# An antibody Fv against a Pseudacidovorax DUF6156 protein

## The starting design

The starting design was an antibody Fv modelled against a DUF6156 family protein from Pseudacidovorax. Residues are numbered sequentially along each chain, not by an antibody scheme.

Target sequence: MNESAQSGLRYFSSYSGRGLPLRLVGELPPEAIAHRNTCFRASYDEAGRPLCIEKLVYGAVEMRYDYRWAADGALAGVTVSEEGEAPRELVLG

Starting design: VH: EVQLVESGGGLVQPGGSLRLSCATSGFTFSDYWMSWVRQAPGKGLVWIGEVNPDGDIINYTPSLKDQFTISRDNAKNTLYLQMNSLRAEDTAVYYCTRVLGPEEDLVPGSLAYWGQGTLVTVSS VL: DIQMTQSPSSLSASVGDRVTITCRASQDIGYNLNWYQQKPGKAPKLLIYYAFILRSGVPSRFSGSGSGTDFTFTISSLQPEDIATYYCQQDESDVSTFGQGTKLEIK

Co-folded model of the target and the binder:
Amino acid sequence: MNESAQSGLRYFSSYSGRGLPLRLVGELPPEAIAHRNTCFRASYDEAGRPLCIEKLVYGAVEMRYDYRWAADGALAGVTVSEEGEAPRELVLG
Amino acid sequence: EVQLVESGGGLVQPGGSLRLSCATSGFTFSDYWMSWVRQAPGKGLVWIGEVNPDGDIINYTPSLKDQFTISRDNAKNTLYLQMNSLRAEDTAVYYCTRVLGPEEDLVPGSLAYWGQGTLVTVSS
Amino acid sequence: DIQMTQSPSSLSASVGDRVTITCRASQDIGYNLNWYQQKPGKAPKLLIYYAFILRSGVPSRFSGSGSGTDFTFTISSLQPEDIATYYCQQDESDVSTFGQGTKLEIK
Repeated sequence: MNESAQSGLRYFSSYSGRGLPLRLVGELPPEAIAHRNTCFRASYDEAGRPLCIEKLVYGAVEMRYDYRWAADGALAGVTVSEEGEAPRELVLG
Repeated sequence: EVQLVESGGGLVQPGGSLRLSCATSGFTFSDYWMSWVRQAPGKGLVWIGEVNPDGDIINYTPSLKDQFTISRDNAKNTLYLQMNSLRAEDTAVYYCTRVLGPEEDLVPGSLAYWGQGTLVTVSS
Repeated sequence: DIQMTQSPSSLSASVGDRVTITCRASQDIGYNLNWYQQKPGKAPKLLIYYAFILRSGVPSRFSGSGSGTDFTFTISSLQPEDIATYYCQQDESDVSTFGQGTKLEIK
């Protein structure tokens, strides 16, 4: 796994509204982030699959998705976390 | 609690226009995709379209695209449907819906919340 | 557009019966299939999303299965309050579509 591909965080203004993995739209340059109350932050593997997606509100993580991928590239599961709540799990396949 | 209240329905002549409103409360309106669905009397559900949180991405059923315009006003927490060149087959109950968001459940995208609908009757 | 075909269009069953409704998509939609219940004079109610996930508060007698193009909705033991029309809906594409509905009646 390439360290540079995983260490990069990308920021987005919104999500596409449906399905898993959550699809993000409206990628933001770093300077645009300071002007928004709400945005999404994501990391991806070398194949471009999301590993983690976070919804940020006033800079704080409100919601976090952690994705698990099977060896064949299929989505195997997701853990959804929000502050003050028990994590919720979805297992696919 | 999430509330969606449609208004603006009524009787309109063929060829006429009508704007429906959906007043919302109980959630942060500007965070969610919103949608319109209609149902002619005794018939099935027909998806009209959807609009993203920022209001700049709008998808429509292609056959309705030239006739209907979806918009939103996030300052007023209100969703709109502008309907033009109305015909008898546009007679239906029109529902406002909120799309399930990522912070509520495991998978966004389904139509989780519905208003009670507003009736539009297109008749001479 | 992705067409959704439900079967059957209507059915009658007795209280306690297992009821099965199917939905077929004209192309692969993965798990992006939702099921709604609509009682007369009421707005539809989301029961199942992502093919198999029960919405919070939905009785466990309801279930969904399938992926790709073929989907099944099941009521394990029909109750009198389950009289309704049931709709499937795909939300895979930017243009969502509903099935034509299945009207369920008690014998």

The heavy chain's CDR-H3 lay across a target loop running from Y15 to L22 and the strands bearing Y65, V80, R88 and L90. Heavy E50 and light D94 formed salt bridges with target R18, while heavy D31 and E103 paired with target K55. The light chain's CDR-L2 rested against target L20, L90 and L92.

All structures and binding outcomes here were computed, and none was measured. Each variant was made from the incumbent, the best design up to that point, and compared with it.

## CDR-H3 and the target's strands

The first variant combined heavy L106V with light D91S, and predicted binding was reduced. Heavy L106 had packed against target V80, R88 and L90, and light D91 had lain against target R18 with a backbone hydrogen bond. Both replacements shortened a contacting side chain, but the variant could not be placed reliably, so neither could be singled out.

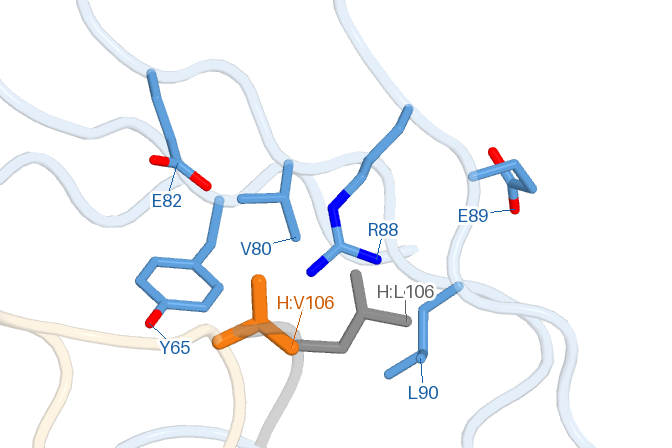
Heavy L106V near target V80, R88 and L90, with the old side chain gray, the new one orange and target residues blue. Here and below, any dashes link polar atoms that lie close in one sampled model; a bond that most other predictions lack is treated as absent in the text.

Heavy V99L left predicted binding essentially unchanged. Valine had only grazed target G17, and leucine grazed G17 and R18. Although heavy P108 picked up contact with target Y15, the extra carbon at this peripheral position seemed to offer little, and the starting design remained the incumbent.

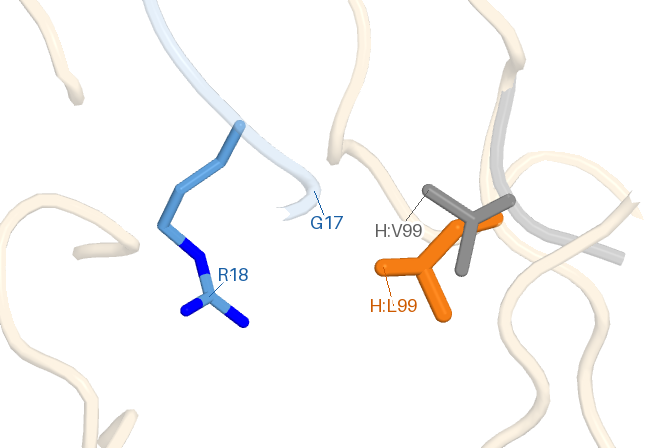
Heavy V99L beside target G17 and R18.

With heavy L106I, predicted binding improved. Isoleucine kept leucine's contacts with target V80, R88 and L90 and added E89, while light E92 gained a salt bridge to target R23. The two side chains are equal in size, so isoleucine's shape probably fitted this strand surface better. The variant became the incumbent.

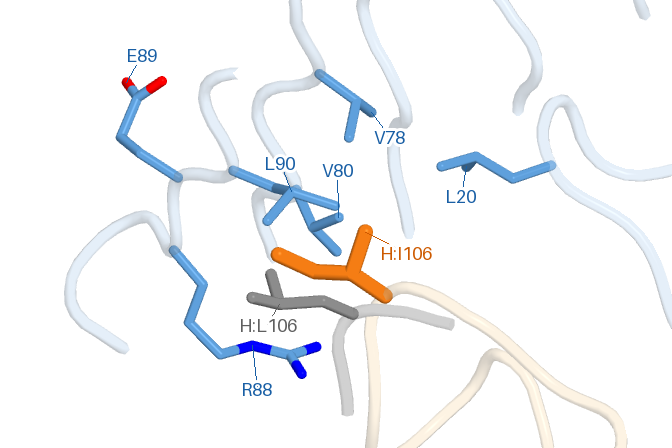
Heavy L106I among target V80, R88, E89 and L90.

Pairing heavy D31F with light S93W reduced predicted binding. Phenylalanine gave up the salt bridge to target K55 and merely brushed T38 and K55. Tryptophan made a backbone hydrogen bond to target R18, but that arginine lost its salt bridge with light D94 and its packing with heavy P108. Either aromatic may have cost more than it contributed.

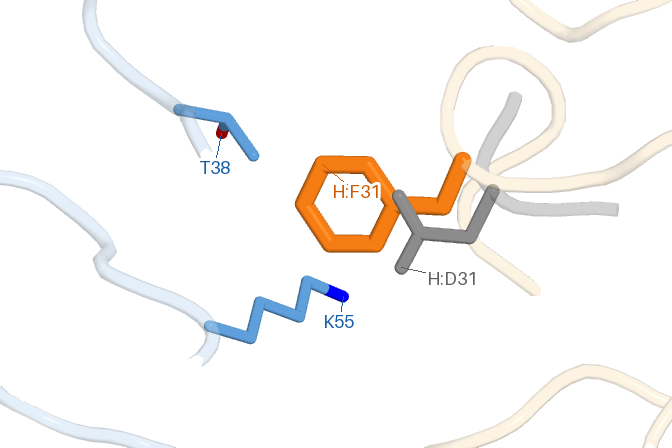
Heavy D31F near target T38 and K55.

Predicted binding improved when heavy E103S and A112G were made together, and both were carried forward. Serine surrendered glutamate's salt bridge to target K55 and only skimmed K55, M63 and E82. Position 112 had no stable target contact before or after. Nearby, heavy P102 gained packing on target F40, and heavy I106 replaced it as the backbone hydrogen-bond partner of target Y65. CDR-H3 may have settled more comfortably, though either replacement could have been responsible.

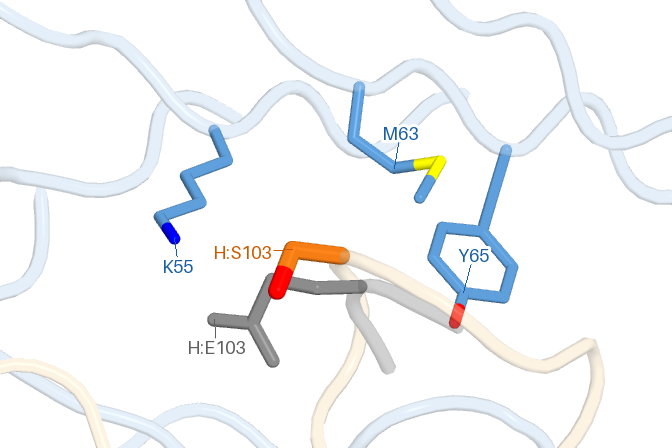
Heavy E103S near target K55, M63 and Y65.

Heavy E104G made no appreciable difference to predicted binding and was not kept. Glycine preserved the backbone hydrogen bond to target R88 and added one to E82, suggesting that the glutamate side chain was dispensable. Any gain may have been offset by heavy W33 loosening its hold on target Y15, S16 and G17.

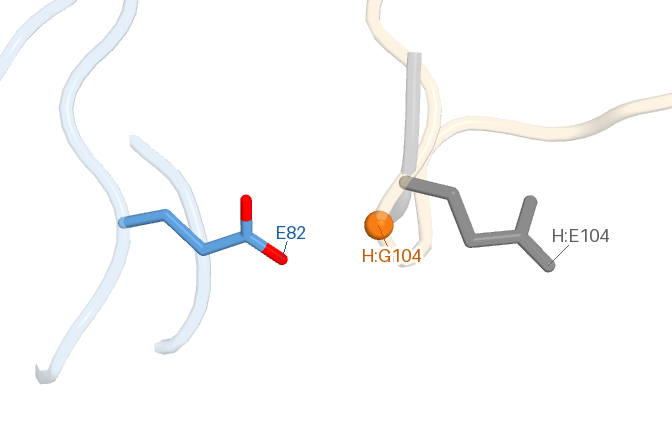
Heavy E104G beside target E82.

## The target loop around R18

Heavy P108T with light I53V sharply reduced predicted binding. The proline had packed against target G17, R18 and L22, with a main-chain hydrogen bond to G19, while light I53 had rested on target L90. No dependable binding geometry emerged, and the pair alone could not show which loss mattered.

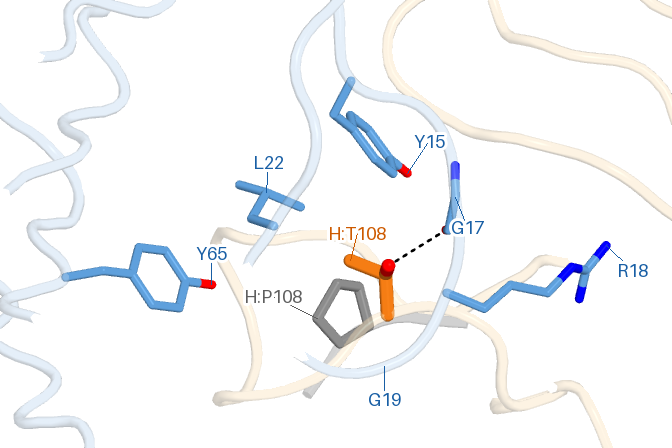
Heavy P108T against target G17, R18, G19 and L22.

On its own, heavy P108R also reduced predicted binding greatly, again leaving the placement uncertain. Proline's compact ring restrains the backbone and may have held CDR-H3 in a shape that matched the target loop. Arginine would remove that restraint and bring a long, positive side chain close to target R18.

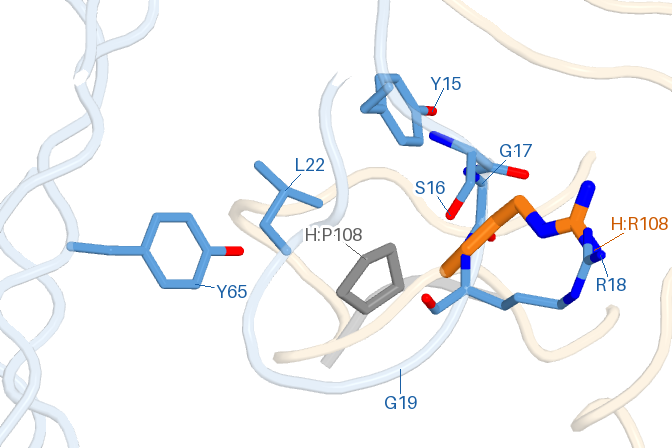
Heavy P108R, laid onto the earlier design's pose, near target Y15, R18 and L22.

Predicted binding was reduced by heavy W33S together with heavy V107W. Serine kept a hydrogen bond with target Y15 but lost the tryptophan's packing along Y15, S16 and G17. At 107, tryptophan touched target L20 and L90 where valine had touched G19 and L20, and neighboring heavy P108 lost contact with target G17 and R18. New CDR-H2 contacts with target S13, Y15 and S16 apparently did not compensate.

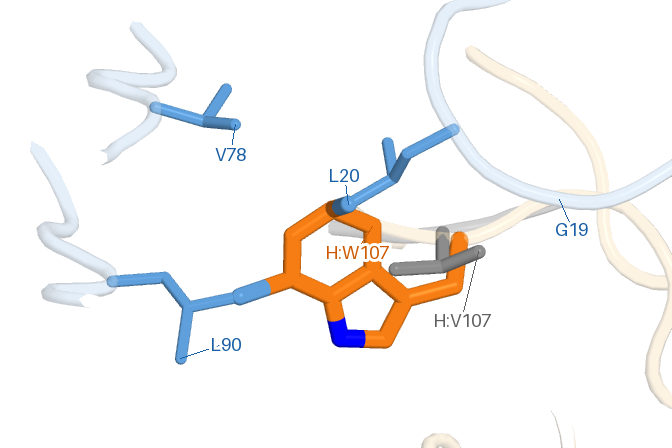
Heavy V107W near target G19, L20 and L90.

## The surface around target F40, K55 and M63

Heavy S103M reduced predicted binding. Methionine packed against target K55 and E62, where serine had made only glancing contacts. More contact was therefore no advantage, perhaps because a long nonpolar side chain was a poor partner for these charged residues.

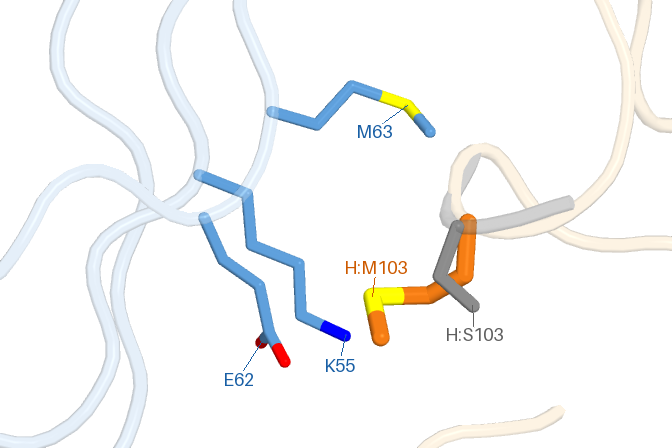
Heavy S103M beside target K55, E62 and M63.

The next variant, heavy V99L with heavy P102L, improved predicted binding and became the incumbent. Proline at 102 had touched target Y15, F40 and Y65. Leucine packed against Y15, L22, F40 and M63 and made a backbone hydrogen bond to R88, while heavy L99 again only grazed the target. Since V99L alone had been neutral in an earlier background, better filling of this hydrophobic patch by L102 was the likelier cause. The gain came despite loss of the salt bridge between heavy D31 and target K55.

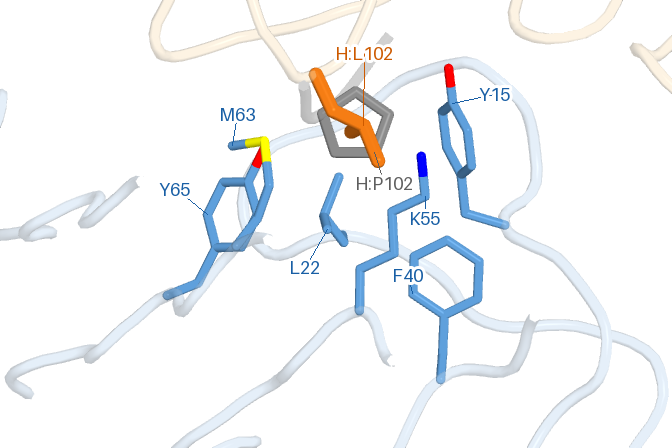
Heavy P102L among target Y15, L22, F40 and M63.

A large reduction in predicted binding followed heavy L102D with heavy P108G, and the complex could not be modelled with confidence. Both original residues had packed against target Y15 and L22. Aspartate would put a charge into that hydrophobic patch, and glycine would remove proline's packing and rigidity, so either could plausibly account for the result.

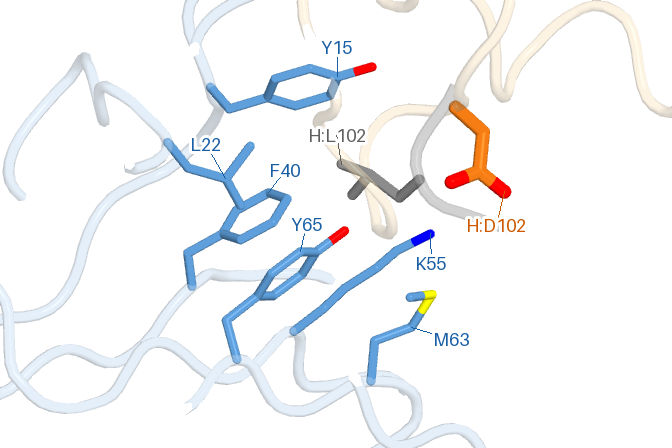
Heavy L102D, laid onto the earlier design's pose, near target Y15, L22, F40 and M63.

## The light chain and both sides of CDR-H3

Light F52Y with light D91N strongly reduced predicted binding. Tyrosine retained contact with target L90 but lost L92. Asparagine lost the backbone hydrogen bond to target R18 and only brushed R18 and G19, while heavy P108 and G109 lost contacts with the same loop. Removing a negative charge near the arginine may have unsettled this region, although the tyrosine's effect was not separated.

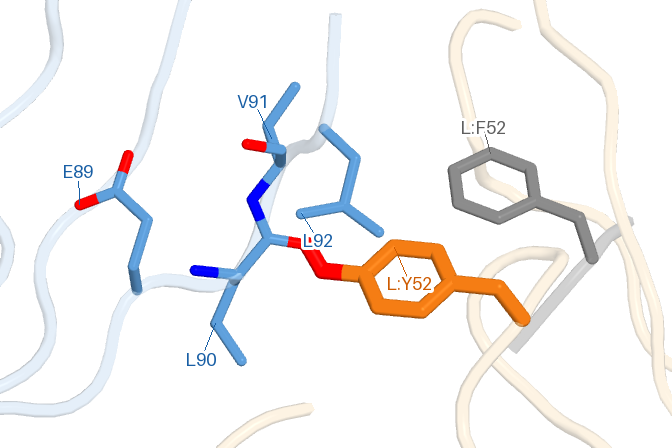
Light F52Y near target L90 and L92.

When heavy L102P was combined with heavy S103L, predicted binding was markedly reduced. The restored proline kept target Y15 and L22 but gave up F40 and M63, and its backbone hydrogen bond went to Y65 instead of R88. Leucine at 103 packed against target K55, E62 and M63, replacing serine's hydrogen bond to E82. Both an underfilled patch at 102 and unfavorable bulk at 103 would fit the earlier variants.

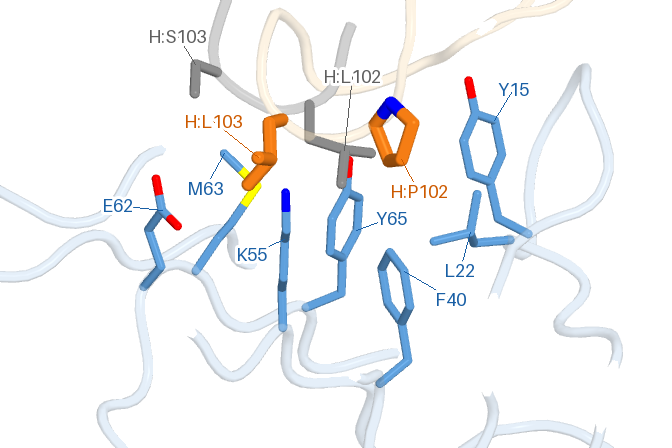
Heavy L102P and S103L near target Y15, F40, K55, E62 and M63.

Heavy L100V and V107I together improved predicted binding, and this variant took over as the incumbent. Position 100 went from grazing target G17 to having no stable contact. Isoleucine at 107 kept target L20 and reached L90, while light I53 lost L90 and heavy N52 gained a hydrogen bond to target S14. A modest extension between the target's leucines may have helped, but tryptophan had reached both in a weaker variant, and L100V may have contributed.

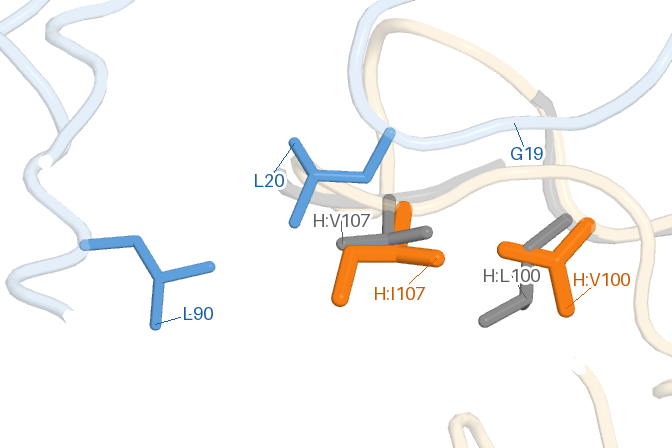
Heavy V107I and L100V, with target G19, L20 and L90.

For heavy S103L with heavy I106L, predicted binding was reduced. Leucine at 103 packed against target M63, while leucine at 106 lost target E89. Heavy L102 also lost its backbone hydrogen bond to target R88, and heavy I107 lost target L90. The result agreed with the single replacements, which had favored serine over methionine at 103 and isoleucine over leucine at 106.

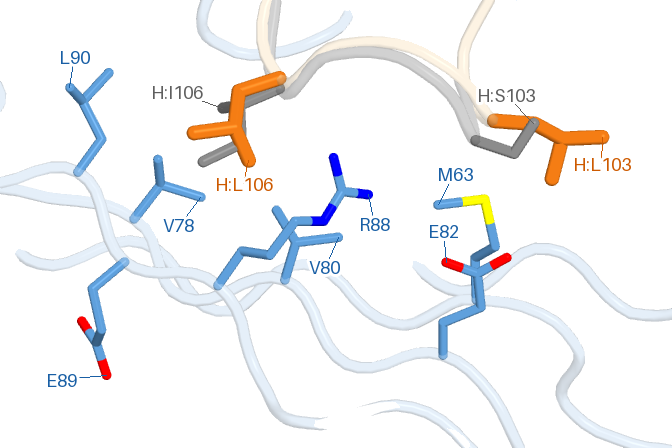
Heavy I106L and S103L near target M63, V80, R88, E89 and L90.

## The final design

The best design overall was the incumbent established by heavy L100V and V107I. It carried heavy V99L, L100V, P102L, E103S, L106I, V107I and A112G, with the light chain unaltered. Its interface was modelled confidently, and predicted binding was greatly improved over the start.

Final design: VH: EVQLVESGGGLVQPGGSLRLSCATSGFTFSDYWMSWVRQAPGKGLVWIGEVNPDGDIINYTPSLKDQFTISRDNAKNTLYLQMNSLRAEDTAVYYCTRLVGLSEDIIPGSLGYWGQGTLVTVSS VL: DIQMTQSPSSLSASVGDRVTITCRASQDIGYNLNWYQQKPGKAPKLLIYYAFILRSGVPSRFSGSGSGTDFTFTISSLQPEDIATYYCQQDESDVSTFGQGTKLEIK

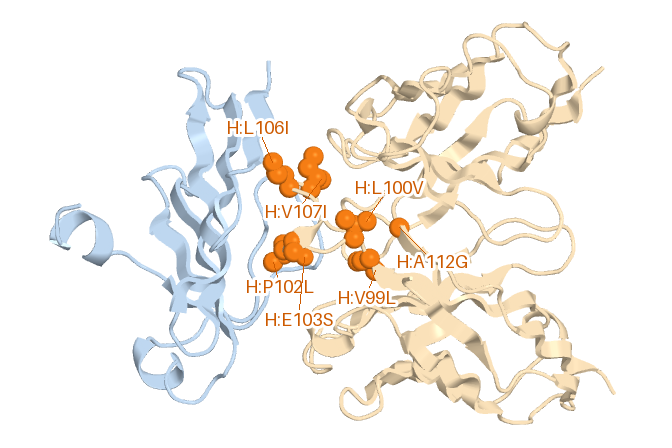
The final complex, with the target pale blue, the binder pale orange and side chains that differ from the start shown as orange spheres.

## What the target wants

The predictions favored medium-sized aliphatic side chains along CDR-H3: leucine at heavy 102 against target Y15, L22, F40 and M63, isoleucine at heavy 106 against target V80 and R88 to L90, and, less certainly, isoleucine at heavy 107 against target L20 and L90. At heavy 103 they preferred a small polar serine.

On the target loop, they favored proline at heavy 108, beside the main-chain hydrogen bond from heavy G109 to target G17. The best design also kept tryptophan at heavy 33 along target Y15 to G17, and acidic heavy E50 and light D91 around target R18, though none of these was tested alone.

The clearest things to avoid were replacing heavy P108 and putting long hydrophobic residues at heavy 103. Paired replacements also cautioned against charge at heavy 102, tryptophan at heavy 107 and loss of the acid at light 91. Salt bridges to target K55 appeared dispensable, and added contacts alone did not ensure better predicted binding.